The target, a DNA-binding MarR family transcriptional regulator from Actinomycetes: MTVDAAQLWTLNHRLLTVVLDEAGAELEALGLEPKEFFVLAEVTASPYPAQLAAALVIPKASVTVYVRNLVAKGFMRREIDDADLRRHRLVLTDDGIAARDRSFAALATAFERRLALIGPGDRAELARILTALLAPAPPASNPAASDPEKMPAKEVAR

The starting design, a 94-residue minibinder: SRRPRRGGYTDEQVDEMDDEFFKENKDDFEYYYNSSDELIQDLLDIVFDAFIDGDDDFWDPDDPRMKKFMRKLEKVKDPKFKELMRRLVRVMNA

Folding the sequences together gives this model.
């Protein structure tokens, strides 16, 4: 019997929520809101604010707030781009790298408690399945919507 | 950015003059953009958004957004930041 996509989505969302909740005490001890962690995790790959907003699929105004909080906490700083003096780049401080790494470790510990509920063969199969799900999807047949507001951010981040 | 010529300078000469301003003040921009002062942060976010968007009309003193920016700037207590922003506006509007 095939489990439907809505049910699988619900289960996936619950798993994410359980893992984030179990890591919550460590994130709180670091002074991090969960969404600030996602900024820390992504910023090295997406160091321009508009690029970061696109990568995280959040409004640029939200990135502005998270970046200000992370700068105030000493986890991040802004640098003027040497190649284009009218842009700034987002850079992790040493403390920011440490906070990111501790957050990943806390999330990994929480997720390990979930993984301990299944056998090693199922764990290996889960890794294979998740990797397959994250492969680039073909573009959807998009009937009516003007297409995606999310793409332009890469142009801005140059 | 598409700025009008000023005082007999070519577009290339104006771009070079603007680049020199940013080079001379790069450390001050970085210092202020990493401060915890929310008003300074708001003003610099507006500035860098205008740069990224290529919005030349923003720098016109009669533009409503520039008038709002200048009213916010008057509330800033740091006189060096206020002068930095006034110089920036002059350079970008010229």

The site on the target was rich in positive charge. It spanned a helix bearing Lys60 and Arg68, a strand running from Arg77 to Ile80, and a loop carrying Asp82, Leu85, Arg86 and Arg87. The binder's first helix lay along the strand and loop, while its second also reached the target's helix. All structures and changes in binding described here were computed, and none was confirmed by measurement.

The first trial changed Asp45 to Leu in the binder's second helix, where the aspartate formed a salt bridge with the target's Arg68. Against the starting design, this was predicted to leave a far poorer binder. The variant could not be placed reliably on the target, so the lost charge pair was only a possible cause.

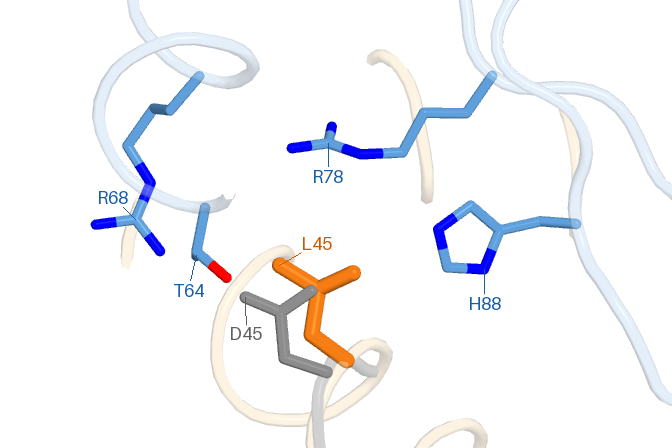
Asp45 to Leu, with the old side chain gray, the new one orange, and the target's Thr64, Arg68, Arg78 and His88 blue. Only one of the repeated predictions is pictured each time, with dashes for its possible hydrogen bonds; a bond that most other predictions lack is treated as absent in the text.

Next came Asn34 to Gln in the binder's first helix. The asparagine lay against the target's Arg77 and Arg78 and hydrogen-bonded to the Arg78 backbone. The variant was predicted to perform far worse than the starting design. No dependable binding geometry emerged, but the extra methylene may have pushed the amide out of hydrogen-bonding position.

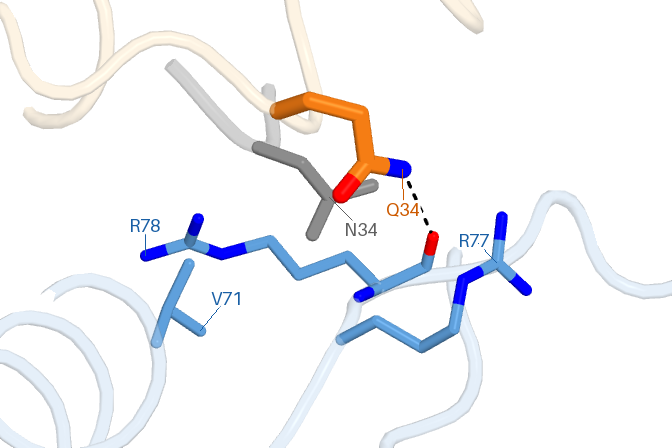
Asn34 to Gln beside the target's Val71, Arg77 and Arg78.

Phe51 to Trp enlarged a second-helix ring that rested on the target's Arg86. The variant was predicted to lose affinity. Its placement was uncertain, leaving open whether the larger ring crowded the loop, and the starting design remained the current lead.

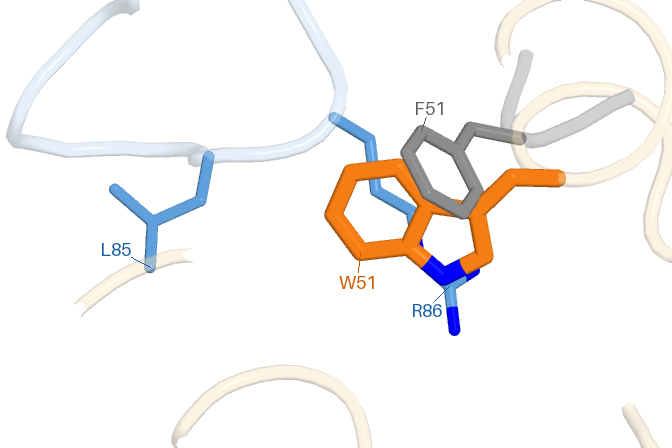
Phe51 to Trp beside the target's Leu85 and Arg86.

Tyr33 to Leu replaced a first-helix residue that touched the target's Arg78 and His88 and made a backbone hydrogen bond to Arg78. The substitution was predicted to yield a better binder and was carried forward. Leucine lacked the hydrogen bond but kept both neighbors and added the target's Ile80, suggesting that a compact nonpolar side chain fitted the strand better.

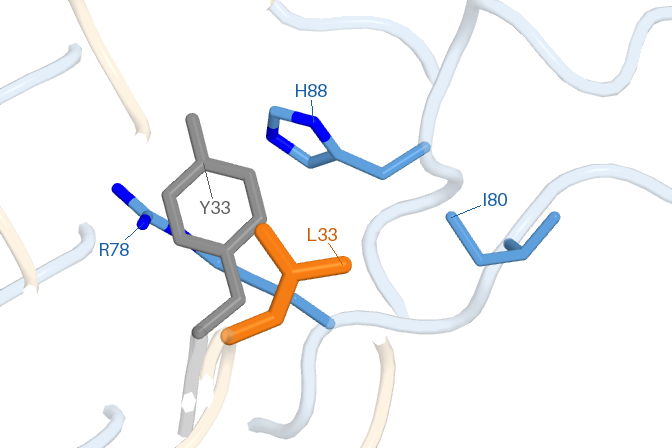
Tyr33 to Leu among the target's Arg78, Ile80 and His88.

The next trial paired Phe22 to Ile with Asp45 to Leu. Phe22, in the first helix, contacted the target's Leu85 and Arg86, while Asp45 now formed salt bridges with both Arg68 and Arg78. The variant was predicted to perform better than the current lead, and both substitutions were kept.

Ile22 held the same loop contacts, and Leu45 lay against Arg78. The binder's Glu38 gained contact with Arg68, and its Gln41 went from touching that arginine to hydrogen-bonding with it. Leu33 made the backbone bond to Arg78 but left Ile80 and His88. Neither substitution could be credited alone, and the contrast with the first trial suggested that Leu45 depended on its surroundings.

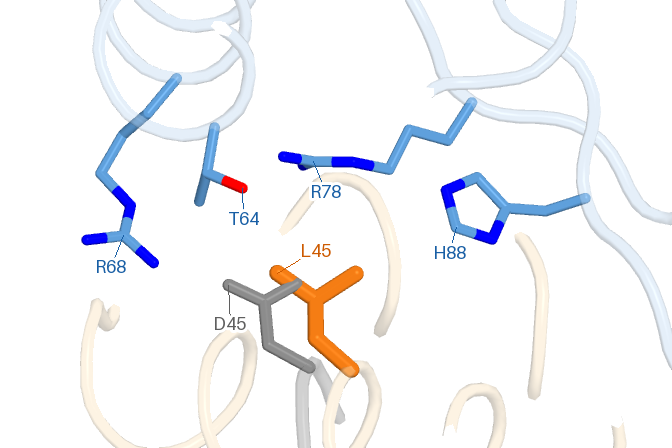
Asp45 to Leu near the target's Thr64, Arg68, Arg78 and His88.

Asn34 to Tyr was then combined with Glu38 to Asp. Asn34 touched the target's Val71, Arg77 and Arg78 and bonded to the strand's backbone, while Glu38, in the second helix, leaned on Arg68. Predicted affinity fell sharply, and no trustworthy complex was obtained. Losing the asparagine's hydrogen bond would fit the earlier glutamine result, although the shorter acid at position 38 could also have contributed.

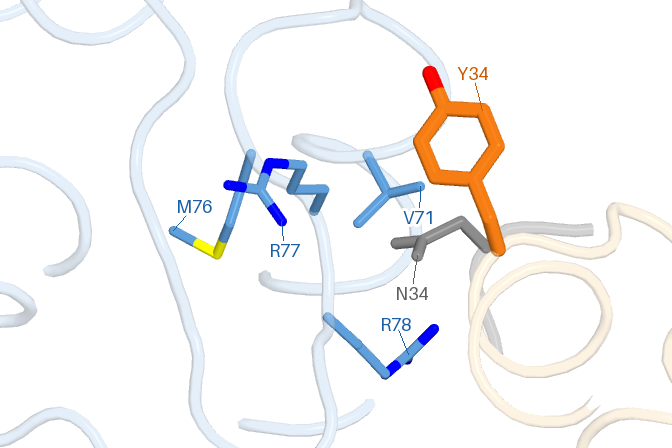
Asn34 to Tyr near the target's Val71, Met76, Arg77 and Arg78.

Asp19 to Tyr replaced a first-helix acid that paired with the target's Arg86. This was predicted to leave binding about unchanged, and the current lead stood. Tyrosine settled against the target's Leu85 instead, so new nonpolar contact may have offset the lost salt bridge.

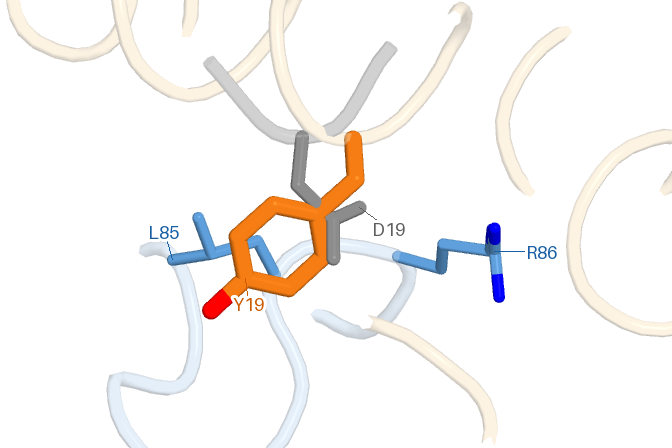
Asp19 to Tyr beside the target's Leu85 and Arg86.

Glu38 to Gln and Gln41 to Trp came together in the second helix. Glu38 touched the target's Arg68, and Gln41 hydrogen-bonded to Arg68 and Arg78. The variant was predicted to perform worse than the current lead. Gln38 added a hydrogen bond to Arg68, and Trp41 spread across the target's Val67, Arg68, Val71 and Arg78. However, the binder's Asp42 lost its salt bridge to Arg68, and Leu45 parted from Arg78. The broader contact apparently did not repay these losses and that of Gln41's hydrogen bonds.

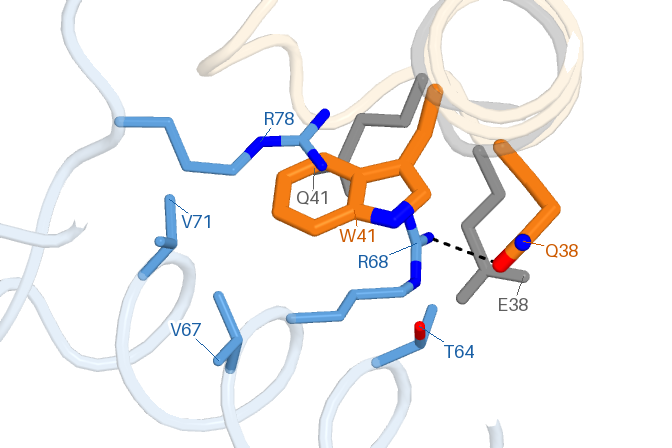
Gln41 to Trp and Glu38 to Gln, with the target's Val67, Arg68, Val71 and Arg78.

Leu45 to Gln put a polar amide where the binder's leucine met the target's Arg78. The variant was predicted to lose much affinity. Gln45 only grazed the target's Thr64 and Arg68, and although Leu33 reached Ile80, Arg68 lost its contact with Glu38 and its hydrogen bond with Gln41. In this setting, leucine probably helped seat the second helix against the arginines.

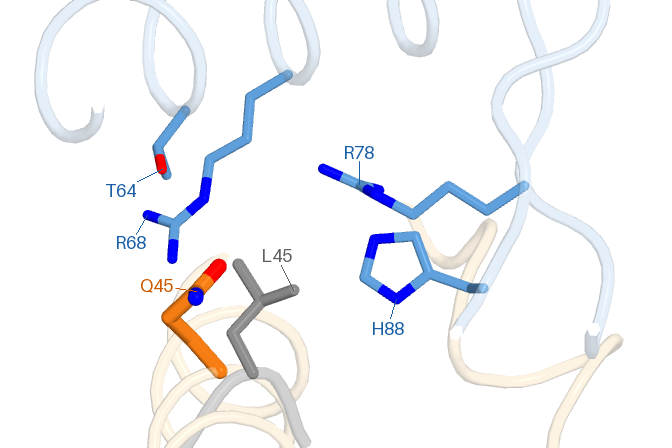
Leu45 to Gln near the target's Thr64, Arg68, Arg78 and His88.

Lys26 to Trp altered a first-helix residue that ran along the target's Ile80 and formed a salt bridge with Asp82. Against the current lead, it was predicted to give a far poorer binder. Tryptophan touched Ile80, Asp82 and Leu85, and new contacts appeared elsewhere, but the salt bridge was gone and the binder's Phe48 left Ile80. Lysine likely suited this spot by offering both a nonpolar stem and a charged tip.

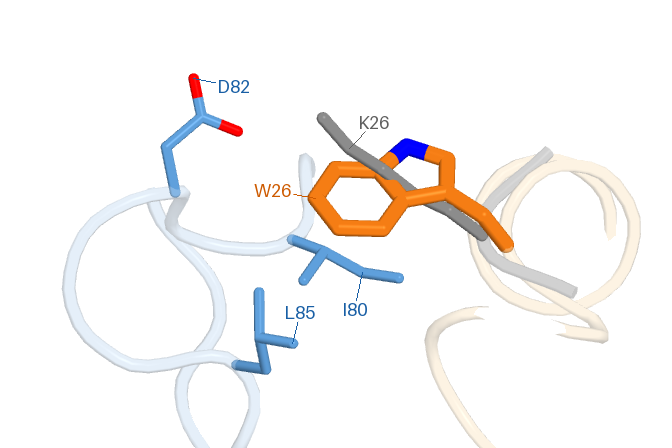
Lys26 to Trp among the target's Ile80, Asp82 and Leu85.

Leu33 to Gln exchanged a binder residue that rested on the target's Arg78 and made a backbone hydrogen bond to it. The variant was predicted to perform far worse than the current lead. It had no reliable bound arrangement, so contacts could not explain the result.

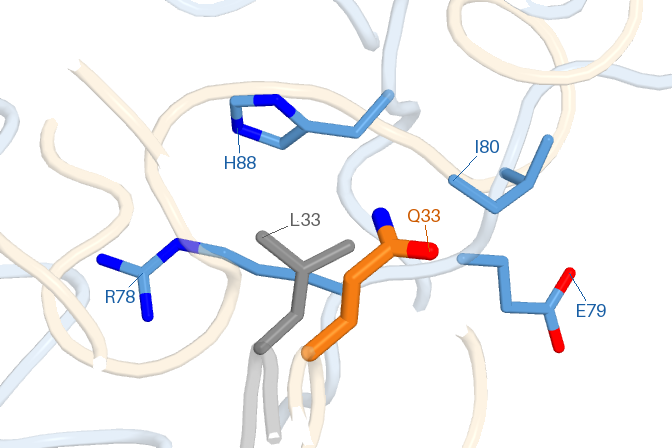
Leu33 to Gln, overlaid on the current lead's pose, with the target's Arg78, Glu79, Ile80 and His88.

Asp18 to Thr replaced a first-helix acid that formed a salt bridge with the target's Arg86. The variant was predicted to gain affinity and became the current lead. Threonine lay against Arg86, and the binder's Ile22 gained contact with Ile80. With the binder's Asp15 and Asp19 both pairing with Arg86, another acid may have been less useful than a small neutral neighbor.

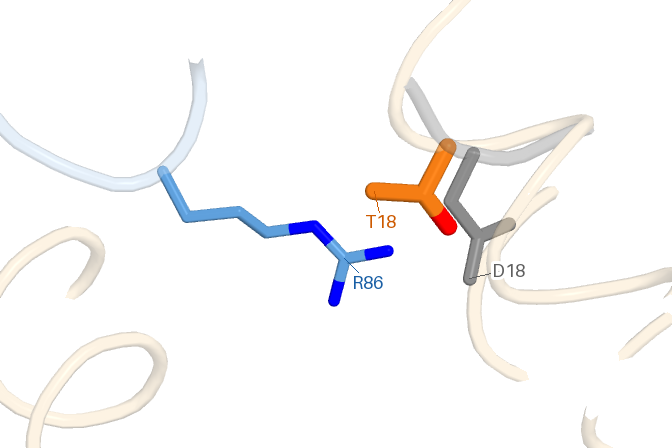
Asp18 to Thr beside the target's Arg86.

Leu33 to Gln was tried on this new lead, where the leucine touched the target's Ile80 as well as Arg78. It was again predicted to leave a far poorer binder. Glutamine retained the contact and backbone bond with Arg78 but missed Ile80, while the binder's Glu38 and Leu45 lost their arginine contacts. The backbone bond alone thus seemed insufficient without a well-fitting nonpolar side chain.

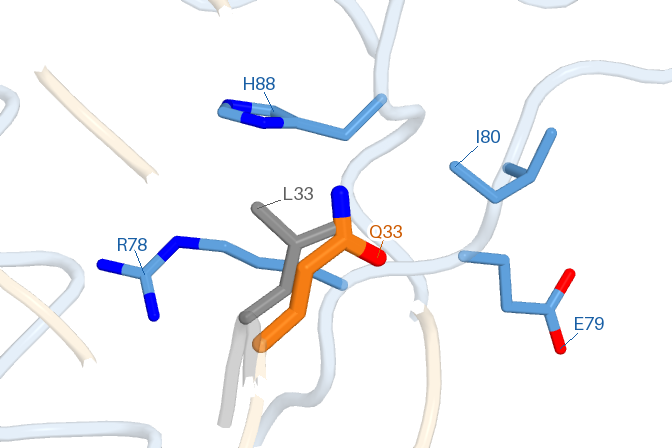
Leu33 to Gln among the target's Arg78, Glu79, Ile80 and His88.

Ile22 to Met was paired with Asp53 to Trp. Ile22 contacted the target's Ile80 and Leu85, whereas Asp53, in the second helix, only brushed the target's Arg158. The variant was predicted to perform worse than the current lead. Methionine kept Leu85 but lost Ile80, and Trp53 remained at the margin. That pointed toward position 22, though neither substitution was tested alone.

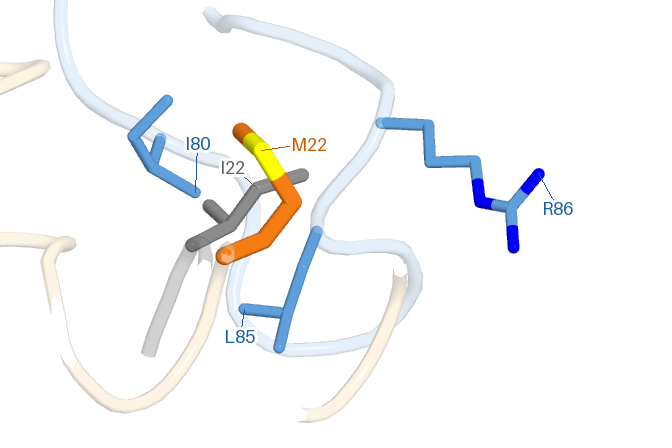
Ile22 to Met near the target's Ile80, Leu85 and Arg86.

Glu38 to Gln, on its own, neutralized a binder side chain lying against the target's Arg68. The variant was predicted to keep about the same affinity and was not adopted. Glutamine preserved the contact, suggesting that charge mattered little here and that Trp41 was the likelier liability in the earlier pair.

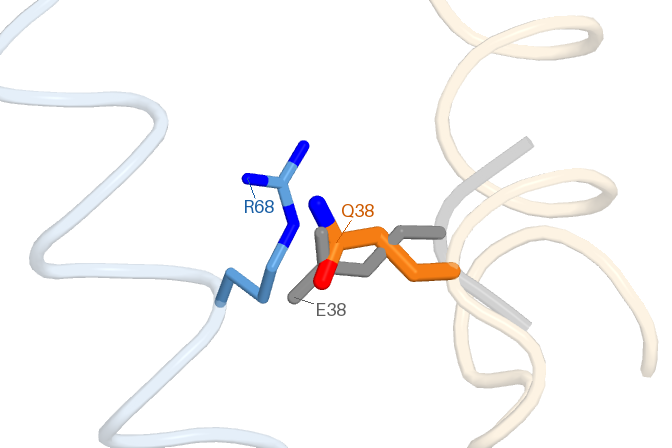
Glu38 to Gln beside the target's Arg68.

The best design overall carried Asp18 to Thr, Phe22 to Ile, Tyr33 to Leu and Asp45 to Leu. It was predicted to bind far better than the starting design, through a confidently modelled interface.

Its sequence: SRRPRRGGYTDEQVDEMTDEFIKENKDDFEYYLNSSDELIQDLLLIVFDAFIDGDDDFWDPDDPRMKKFMRKLEKVKDPKFKELMRRLVRVMNA

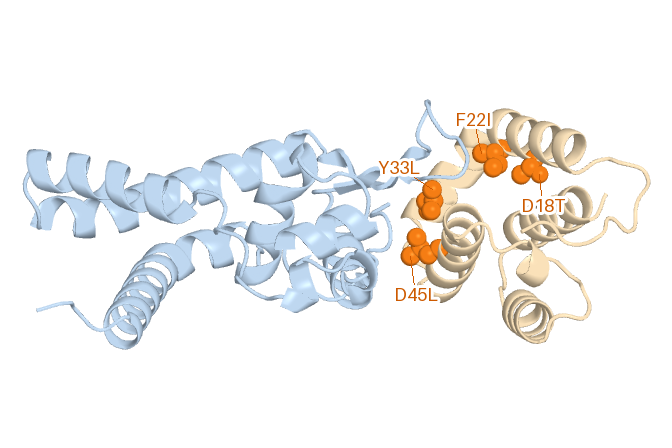
The final complex, with the target pale blue, the binder pale orange and the substituted side chains as orange spheres.

For this target, the predictions favored medium-sized nonpolar side chains at the center of the binder's interface: Ile22 against the target's Ile80 and Leu85, Leu33 against Arg78 and Ile80, and, in their company, Leu45 against Arg78. The binder's Phe29, Phe48 and Phe51 extended this surface over Ile80 and the loop arginines.

Around that center, they favored closely matched polar groups: Asn34 for the strand's backbone, Lys26 for Asp82, and probably Gln41 for Arg68 and Arg78. The binder's Glu30 bonded to the Ile80 backbone, and its Asp15, Asp42 and Asp49 paired with Arg86, Arg68 and Lys60 respectively, though these positions were never varied. Even at so basic a site, not every acid was needed, since position 18 did better with threonine and positions 19 and 38 tolerated neutral residues. The predictions argued against glutamine in place of either central leucine, larger residues at position 34, and tryptophan at 26, 51 and probably 41.